The target is an HMA domain-containing protein, possibly a single domain of it.

Target sequence: MLSFLKKSKSANNEIIKLKISGMHCNSCSLNIENELEDLPGVVEANVHYAKSEATINFDPEKVKPAKIKSVIEKLGYQV

Starting nanobody, numbered sequentially along the chain: QVQLQESGGGLVQPGGSLRLSCAASGTSYYIDRGGWYRQAPGKERELVASIHSDGSTNYAESVEGRFTISRDNVKNTLYLQMNSLKPEDTAMYYCRDRGTKSWGQGTQVTVSS

Folding the sequences together gives this model.
Amino acid sequence: MLSFLKKSKSANNEIIKLKISGMHCNSCSLNIENELEDLPGVVEANVHYAKSEATINFDPEKVKPAKIKSVIEKLGYQV
Amino acid sequence: QVQLQESGGGLVQPGGSLRLSCAASGTSYYIDRGGWYRQAPGKERELVASIHSDGSTNYAESVEGRFTISRDNVKNTLYLQMNSLKPEDTAMYYCRDRGTKSWGQGTQVTVSS
């Protein structure tokens, strides 16, 4: 039995880390997480307020880093 | 595919505590990434607490220090411990499995004397 076939098929997901300027509170990081995870192709966004950093797990077939950065910038932050 | 059921809401006095539970159903499934949202009358639904795949948590400023999100992967349940409740915490509370984007049906929390 191929044990790895019990899980979903592998995705070619990538992880990027982005430095984010302009966050002034924990609610800022929550809003960024929420908006990024609603973006098609983003699997998980973990936004760490104190480090000013986001770690984004995404499917490069569905979304590119430029789009991820543009969503953050439209929310009023700098990457 | 996953079904979520919230419980633990109710009427409580200011300063009181409630613990919300969100039970996930499905074979061998657990909430890897979870969130609690709330919607007060006339307001948009807002994310108030999140728990990530690595176990780290994040909170809205209005609830930080008072609310604690946690999960129990054996019971397949997401929790929200709410302490020092205020009238402005009155809302319908929804859990969400952020991996599957599934929502619960909601549980009402009412904080009033």
């Amino acid at each position: 039995m191929l044990s790895f076939l019990k899980k979903s098929k592998s995705a070619n997901n990538e992880i990027i880390k982005l430095k984010i300027s302009g966050m002034h509170c924990n609610s800022c990081s929550l809003n960024i997480e929420n908006e990024l995870e609603d973006l098609p192709g983003v699997v998980e966004a973990n936004v760490h307020y104190a480090k000013s950093e986001a770690t984004i797990n995404f499917d490069p077939e569905k979304v590119k880093p430029a789009k991820i950065k543009s969503v953050i910038e439209k929310l009023g932050y700098q990457v | 595919q996953v079904q979520l059921q919230e419980s633990g809401g109710g009427l409580v006095q200011p300063g009181g505590s409630l613990r919300l539970s969100c039970a996930a159903s499905g074979t061998s499934y657990y909430i890897d990434r979870g969130g609690w949202y709330r919607q007060a009358p006339g307001k948009e639904r807002e994310l108030v607490a999140s728990i990530h795949s690595d176990g780290s948590t994040n909170y809205a400023e209005s609830v930080e220090g008072r609310f604690t999100i946690s999960r129990d992967n054996v019971k397949n349940t997401l929790y929200l411990q709410m302490n020092s409740l205020k009238p402005e915490d009155t809302a319908m509370y929804y859990c969400r499995d952020r991996g599957t984007k599934s929502w619960g049906q909601g549980t009402q929390v009412t904080v009033s004397s």

All structures and outcomes here are computed predictions, untested by experiment.

## Candidate 1: S53R

In terms of binding the target, S53R presumably makes the nanobody far inferior to the starting design. Ser53, in CDR2, hydrogen-bonds through its side chain and backbone to Glu44 on a target strand. Arginine could pair with glutamate, yet no reliable complex emerges, perhaps because it fits poorly where serine sat.

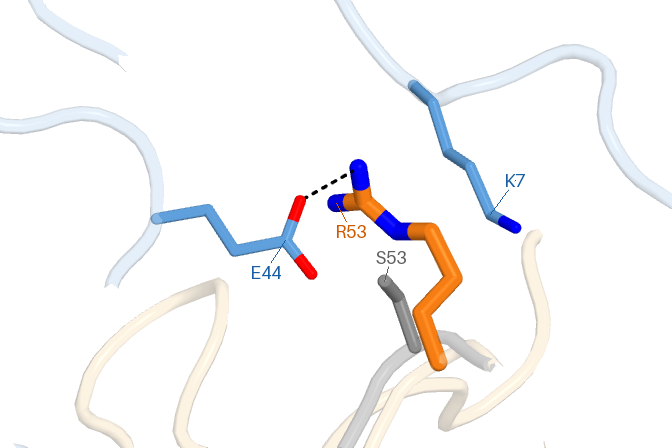
S53R near target Lys7 and Glu44, with the old side chain gray, the new one orange and target residues blue. Here and below, any dashes link polar atoms that lie close in one sampled model; only those that persist from model to model count as bonds in the text.

## Candidate 2: R33G

The R33G variant is predicted to bind much worse than the starting design. Arg33, in CDR1, forms a salt bridge with target Glu37, hydrogen-bonds to the Val43 backbone and rests against Glu44. Glycine has no side chain for these jobs, which probably explains why the binder finds no dependable position.

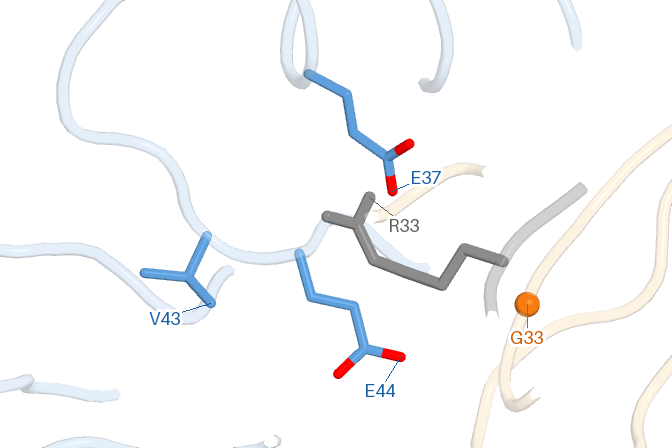
R33G with target Glu37, Val43 and Glu44.

## Candidate 3: S50V

One would expect the S50V variant to bind more tightly than the starting design. This CDR2 position trades a hydrogen bond to target Glu33 for packing against Leu30 on the same helix. The nonpolar contact apparently outweighs the loss here, and S50V is carried forward.

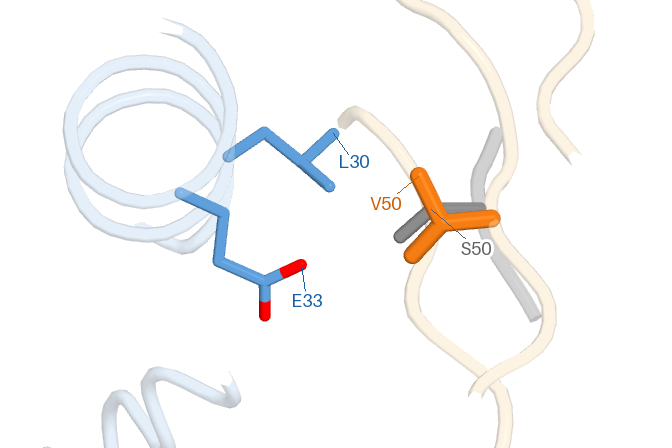
S50V with target Leu30 and Glu33.

## Candidate 4: D54S/S56G/N58T

Against the best design so far, D54S/S56G/N58T likely loses heavily on binding. In CDR2, Asp54 grazes target Asn46, Ser56 hydrogen-bonds to it, and Asn58 bonds to target Ser29 while touching Leu30. The variant has no convincing placement. Lost polar contacts may be responsible, but no single substitution can be blamed.

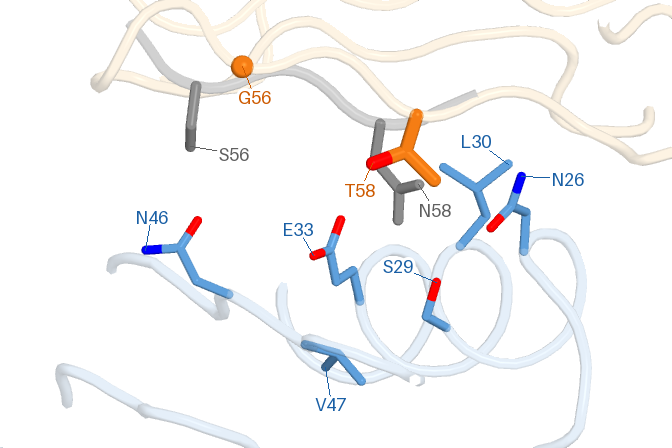
N58T and S56G with target Ser29, Leu30 and Asn46.

## Candidate 5: V50R/S53V/K101G

V50R/S53V/K101G presumably leaves binding far inferior to that of the best design so far, and its placement is unresolved. Arginine puts a long, charged group where valine met target Leu30, and Val53 lacks a hydroxyl for target Glu44. In CDR3, glycine removes the lysine that bonded to the target's Glu37 backbone. Any of these could contribute.

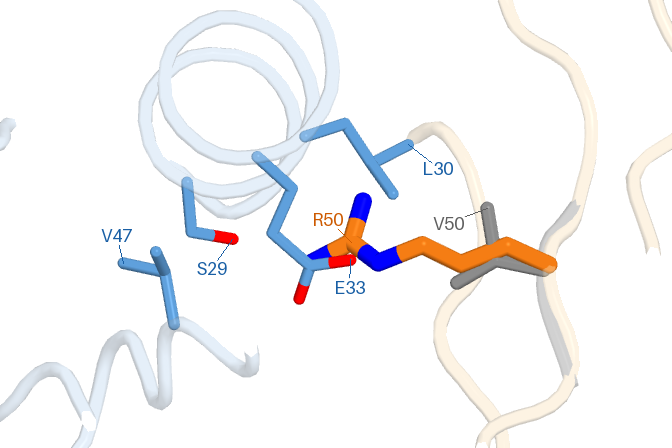
V50R laid onto the earlier design's pose, with target Leu30 and Glu33.

## Candidate 6: R33Q/V50I/S53T

For R33Q/V50I/S53T, the prediction is much worse binding than the best design so far, with no trustworthy complex. Gln33 lacks the charge that paired with target Glu37, while Ile50 and Thr53 add bulk beside target Leu30 and Glu44. Even modest changes can apparently be disruptive together.

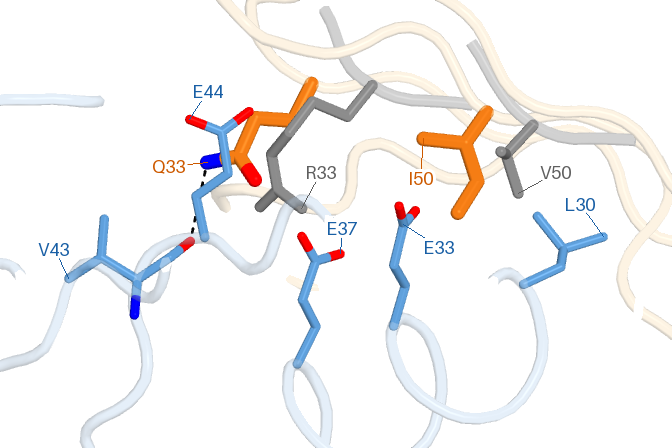
R33Q and V50I with target Leu30, Glu37, Val43 and Glu44.

## Candidate 7: S53R

One would expect S53R, now alongside Val50, to bind far more weakly than the best design so far. Again, replacing the serine that bonds to target Glu44 leaves the binder without a settled position. Val50 does not rescue it.

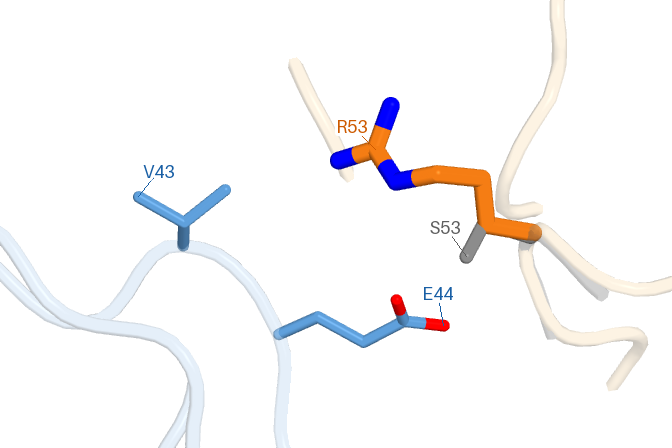
S53R laid onto the earlier design's pose, with target Val43 and Glu44.

## Candidate 8: Y59D/R98K/K101R

Against the best design so far, Y59D/R98K/K101R likely loses on binding. CDR2 position 59 only brushes target Asn26 and Leu30, before and after. In CDR3, Lys98 keeps the salt bridge to target Glu37 but loses arginine's packing, while Arg101 keeps the bond to that residue's backbone and adds contact with Asp38. Framework Glu64 loses its hydrogen bond to target Asn26. The losses may outweigh the gain.

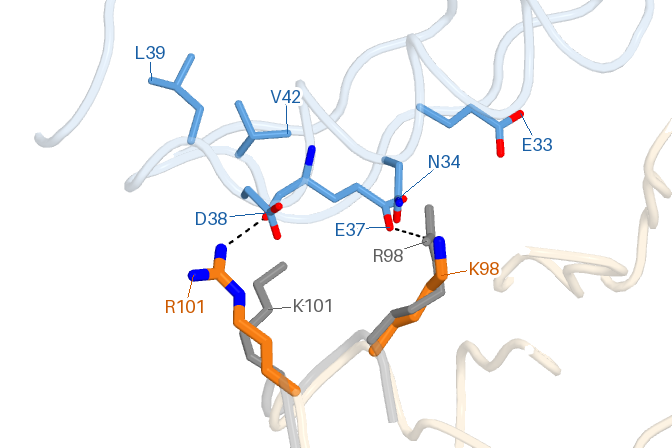
K101R and R98K with target Glu33, Glu37 and Asp38.

## Candidate 9: N58G

In predicted binding, N58G is on par with the best design so far and is not kept. Glycine gives up the hydrogen bond to target Ser29 and most contact with Leu30. Asn58 therefore seems dispensable in this setting.

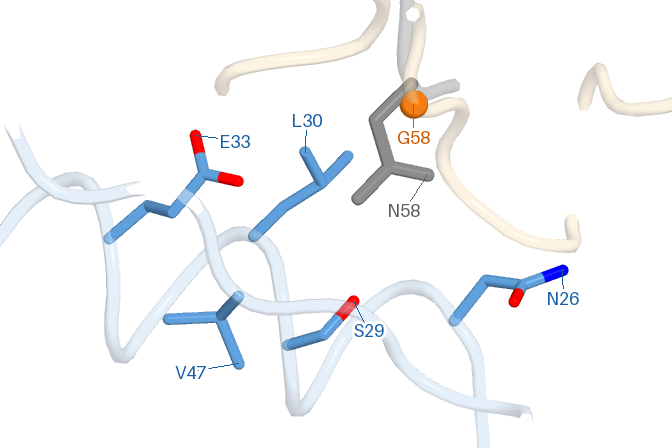
N58G with target Ser29 and Leu30.

## Candidate 10: S56H/R96K/R98W

The S56H/R96K/R98W variant is predicted to bind better than the best design so far. His56 retains the hydrogen bond to target Asn46 and adds packing against His48. In CDR3, Lys96 pairs with target Glu37 as well as Asp38, and Trp98 exchanges a salt bridge for packing across Glu33 and Glu37.

Elsewhere, binder Asp54 bonds to target Asn46, and Asn58 switches from target Ser29 to the Val47 backbone. Lys101 gains a salt bridge to target Glu37 as Arg33 loses its own. The rings may help by covering more surface, though their effects are not isolated. All three substitutions are carried forward.

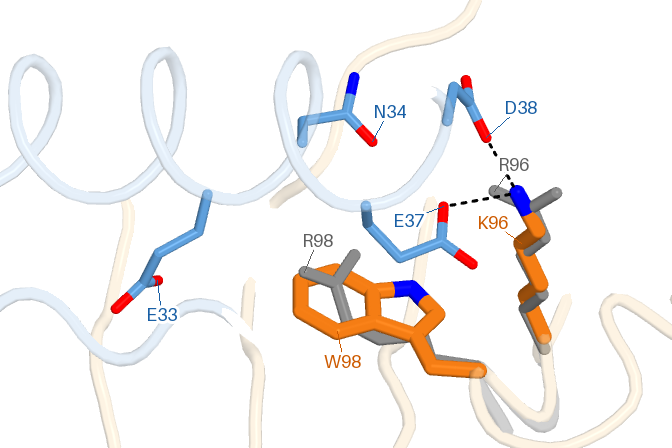
R98W and R96K with target Glu33, Glu37 and Asp38, the old binder laid onto the new pose.

## Candidate 11: R33H/S53R/T100R

One would expect R33H/S53R/T100R to bind about as tightly as the best design so far. His33 preserves arginine's contacts with target Val43 and Glu44. Arg53 now forms a salt bridge with Glu44, to which binder His52 also bonds. CDR3 position 100 makes no lasting contact either way. Arg53 can thus be accommodated in some settings, but the set is not kept.

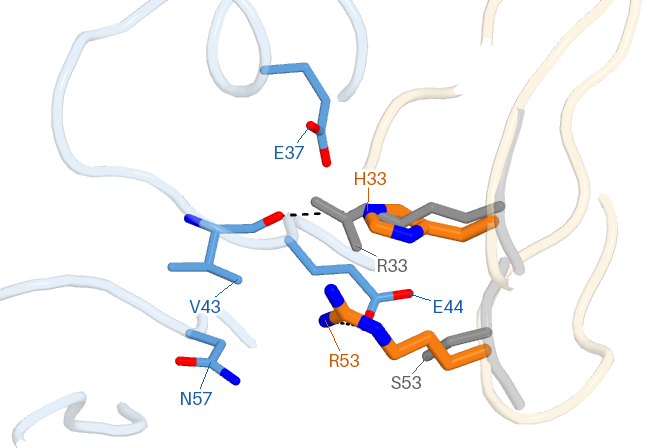
R33H and S53R with target Glu37, Val43 and Glu44.

## Candidate 12: V50S

Against the best design so far, V50S likely wins on binding. Restoring serine gives up packing on target Leu30 and recovers the hydrogen bond to Glu33. Binder Arg33 regains its salt bridge to target Glu37, while Lys101 loses its own. The preference at position 50 has reversed, suggesting that it depends on the surrounding residues. Ser50 is carried forward.

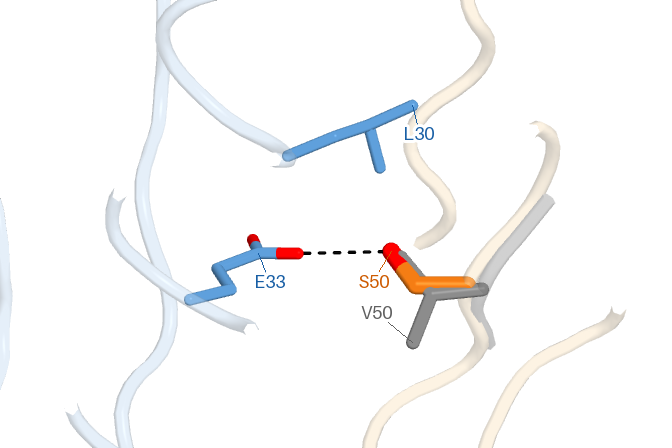
V50S with target Leu30 and Glu33.

## Candidate 13: S53Y

In terms of binding, S53Y presumably makes the nanobody far inferior to the best design so far. Tyrosine keeps the backbone bond to target Glu44 but replaces serine's side-chain bond with packing. Binder His52 gains a bond to Glu44 and Lys101 a salt bridge to target Glu37, while framework Glu61 loses its bond to the target's Asn26 backbone. These exchanges do not readily explain so large a drop.

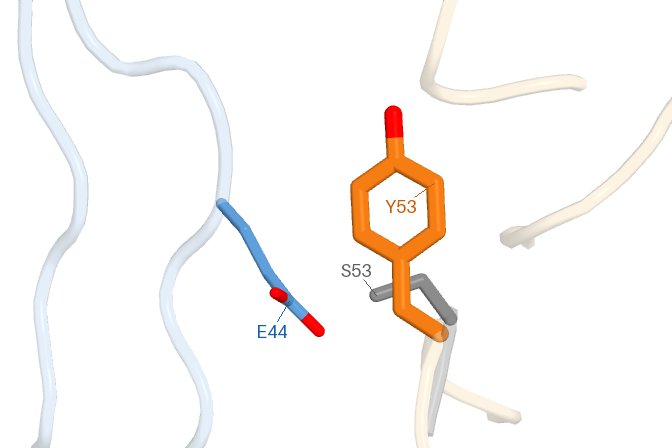
S53Y with target Glu44.

## Candidate 14: R33H/S53R/T100R

This time, R33H/S53R/T100R is predicted to bind much worse than the best design so far, with no credible placement. Position 100 has no steady contact to lose, but the set removes Ser53's hydroxyl and Arg33's restored salt bridge to target Glu37. The starting point differs from candidate 11's only at position 50, so tolerance of this set appears fragile.

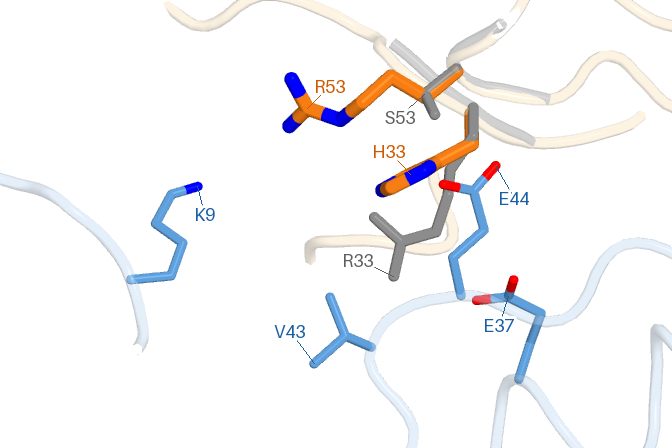
R33H and S53R laid onto the earlier design's pose, with target Glu37, Val43 and Glu44.

## Candidate 15: H56N

One would expect the H56N variant to bind about as tightly as the best design so far. Asparagine still bonds to target Asn46 and touches His48, and adds a bond to the Val47 backbone. Binder Asp54 gains a bond to target His48, while Glu61 loses its bond to the Asn26 backbone. A ring seems unnecessary here, though His56 stays.

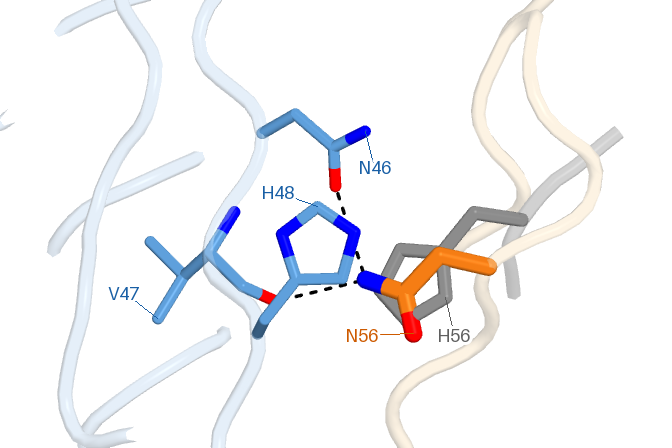
H56N with target Asn46, Val47 and His48.

## Candidate 16: S50T/H56F/K101Y

Against the best design so far, S50T/H56F/K101Y likely loses on binding. Thr50 both bonds to target Glu33 and touches Leu30. Phe56 lies against target Val47 and His48 but cannot hydrogen-bond to Asn46, although binder His52 now does. Tyr101 trades the bond to the target's Glu37 backbone for packing on Lys7 and Asp38. Binder Arg33 also nears the like-charged target Lys7, so repulsion and lost polar contacts may both contribute.

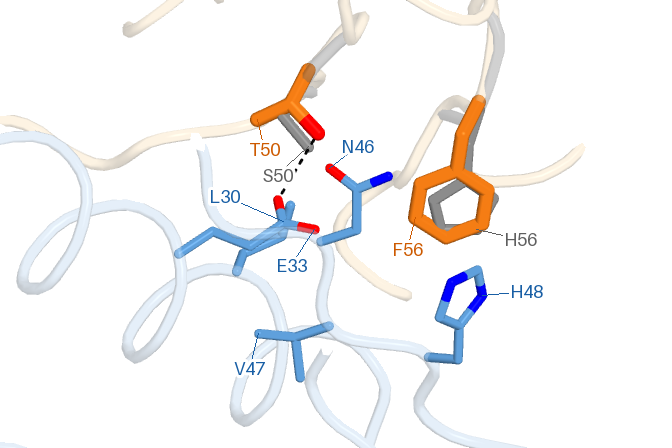
H56F and S50T with target Leu30, Glu33, Asn46 and His48.

## Candidate 17: R33H/T100R/K101H

R33H/T100R/K101H presumably makes binding superior to that of the best design so far. His33 replaces the salt bridge to target Glu37 with a hydrogen bond and keeps the Val43 and Glu44 contacts. Arg100 has no steady partner, His101 only skims target Glu37, and binder Asp32 approaches the like-charged target Glu44.

These contacts do not explain the gain. The set differs from candidate 14 in keeping Ser53 and adding His101, so either could matter. All three substitutions are carried forward.

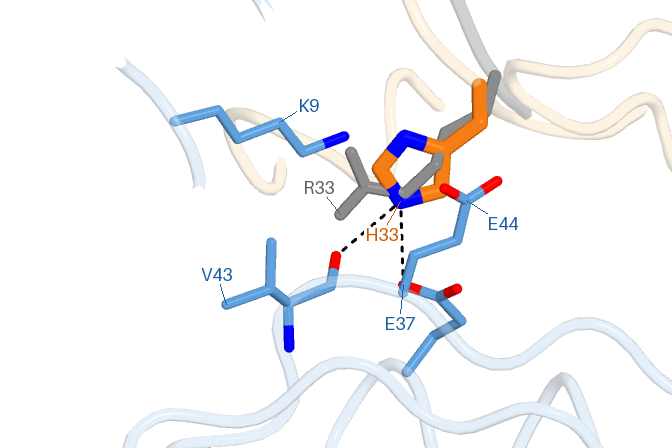
R33H with target Glu37, Val43 and Glu44.

## Candidate 18: H52I

The H52I variant is predicted to bind much worse than the best design so far. His52, in CDR2, hydrogen-bonds to target Glu33 and lies against both it and Asn46, spanning helix and strand. Isoleucine offers neither a polar group nor a flat ring, plausibly explaining why no reliable complex emerges.

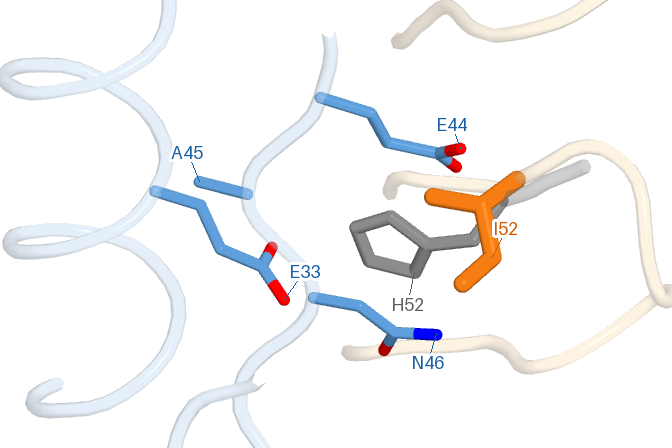
H52I laid onto the earlier design's pose, with target Glu33 and Asn46.

## What the predictions favor

The best design overall is candidate 17, which carries R33H/S56H/R96K/R98W/T100R/K101H. Its interface is modelled with confidence, and it is predicted to bind far better than the starting design.

Final sequence: QVQLQESGGGLVQPGGSLRLSCAASGTSYYIDHGGWYRQAPGKERELVASIHSDGHTNYAESVEGRFTISRDNVKNTLYLQMNSLKPEDTAMYYCKDWGRHSWGQGTQVTVSS

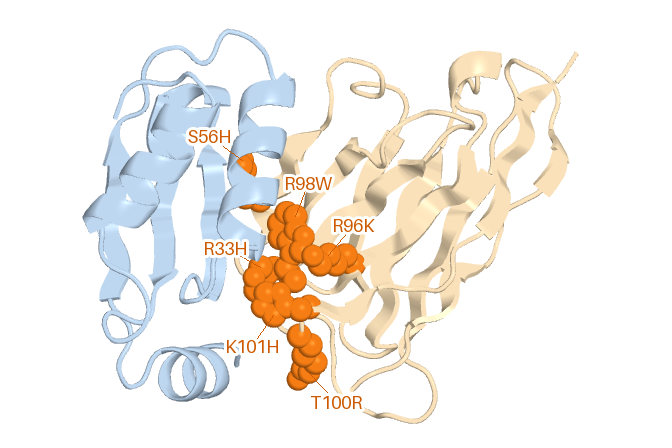
The final complex, with the target pale blue, the binder pale orange and side chains that differ from the start as orange spheres.

Along the target's strand, the predictions favor polar partners: a small serine at binder position 53 for Glu44, histidine or asparagine at 56 for Asn46, and histidine or arginine at 33 to reach the Val43 backbone and helical Glu37.

On the acidic helix, they favor His52 and, in the final setting, Ser50 bonding to target Glu33. The design also places Trp98 across target Glu33 and Glu37, and a positive Lys96 beside Asp38. Framework Tyr37 and Leu47 cover target Asn34 and Leu30, and framework Glu61 and Glu64 meet the region around target Asn26, though none of these framework residues was varied.

The predictions argue against glycine at binder position 33, isoleucine at 52 and bulky residues at 53, and more tentatively against a nonpolar ring at 56. An acidic target does not make every added arginine useful, and a substitution favored in one setting needs rechecking once its neighbors change.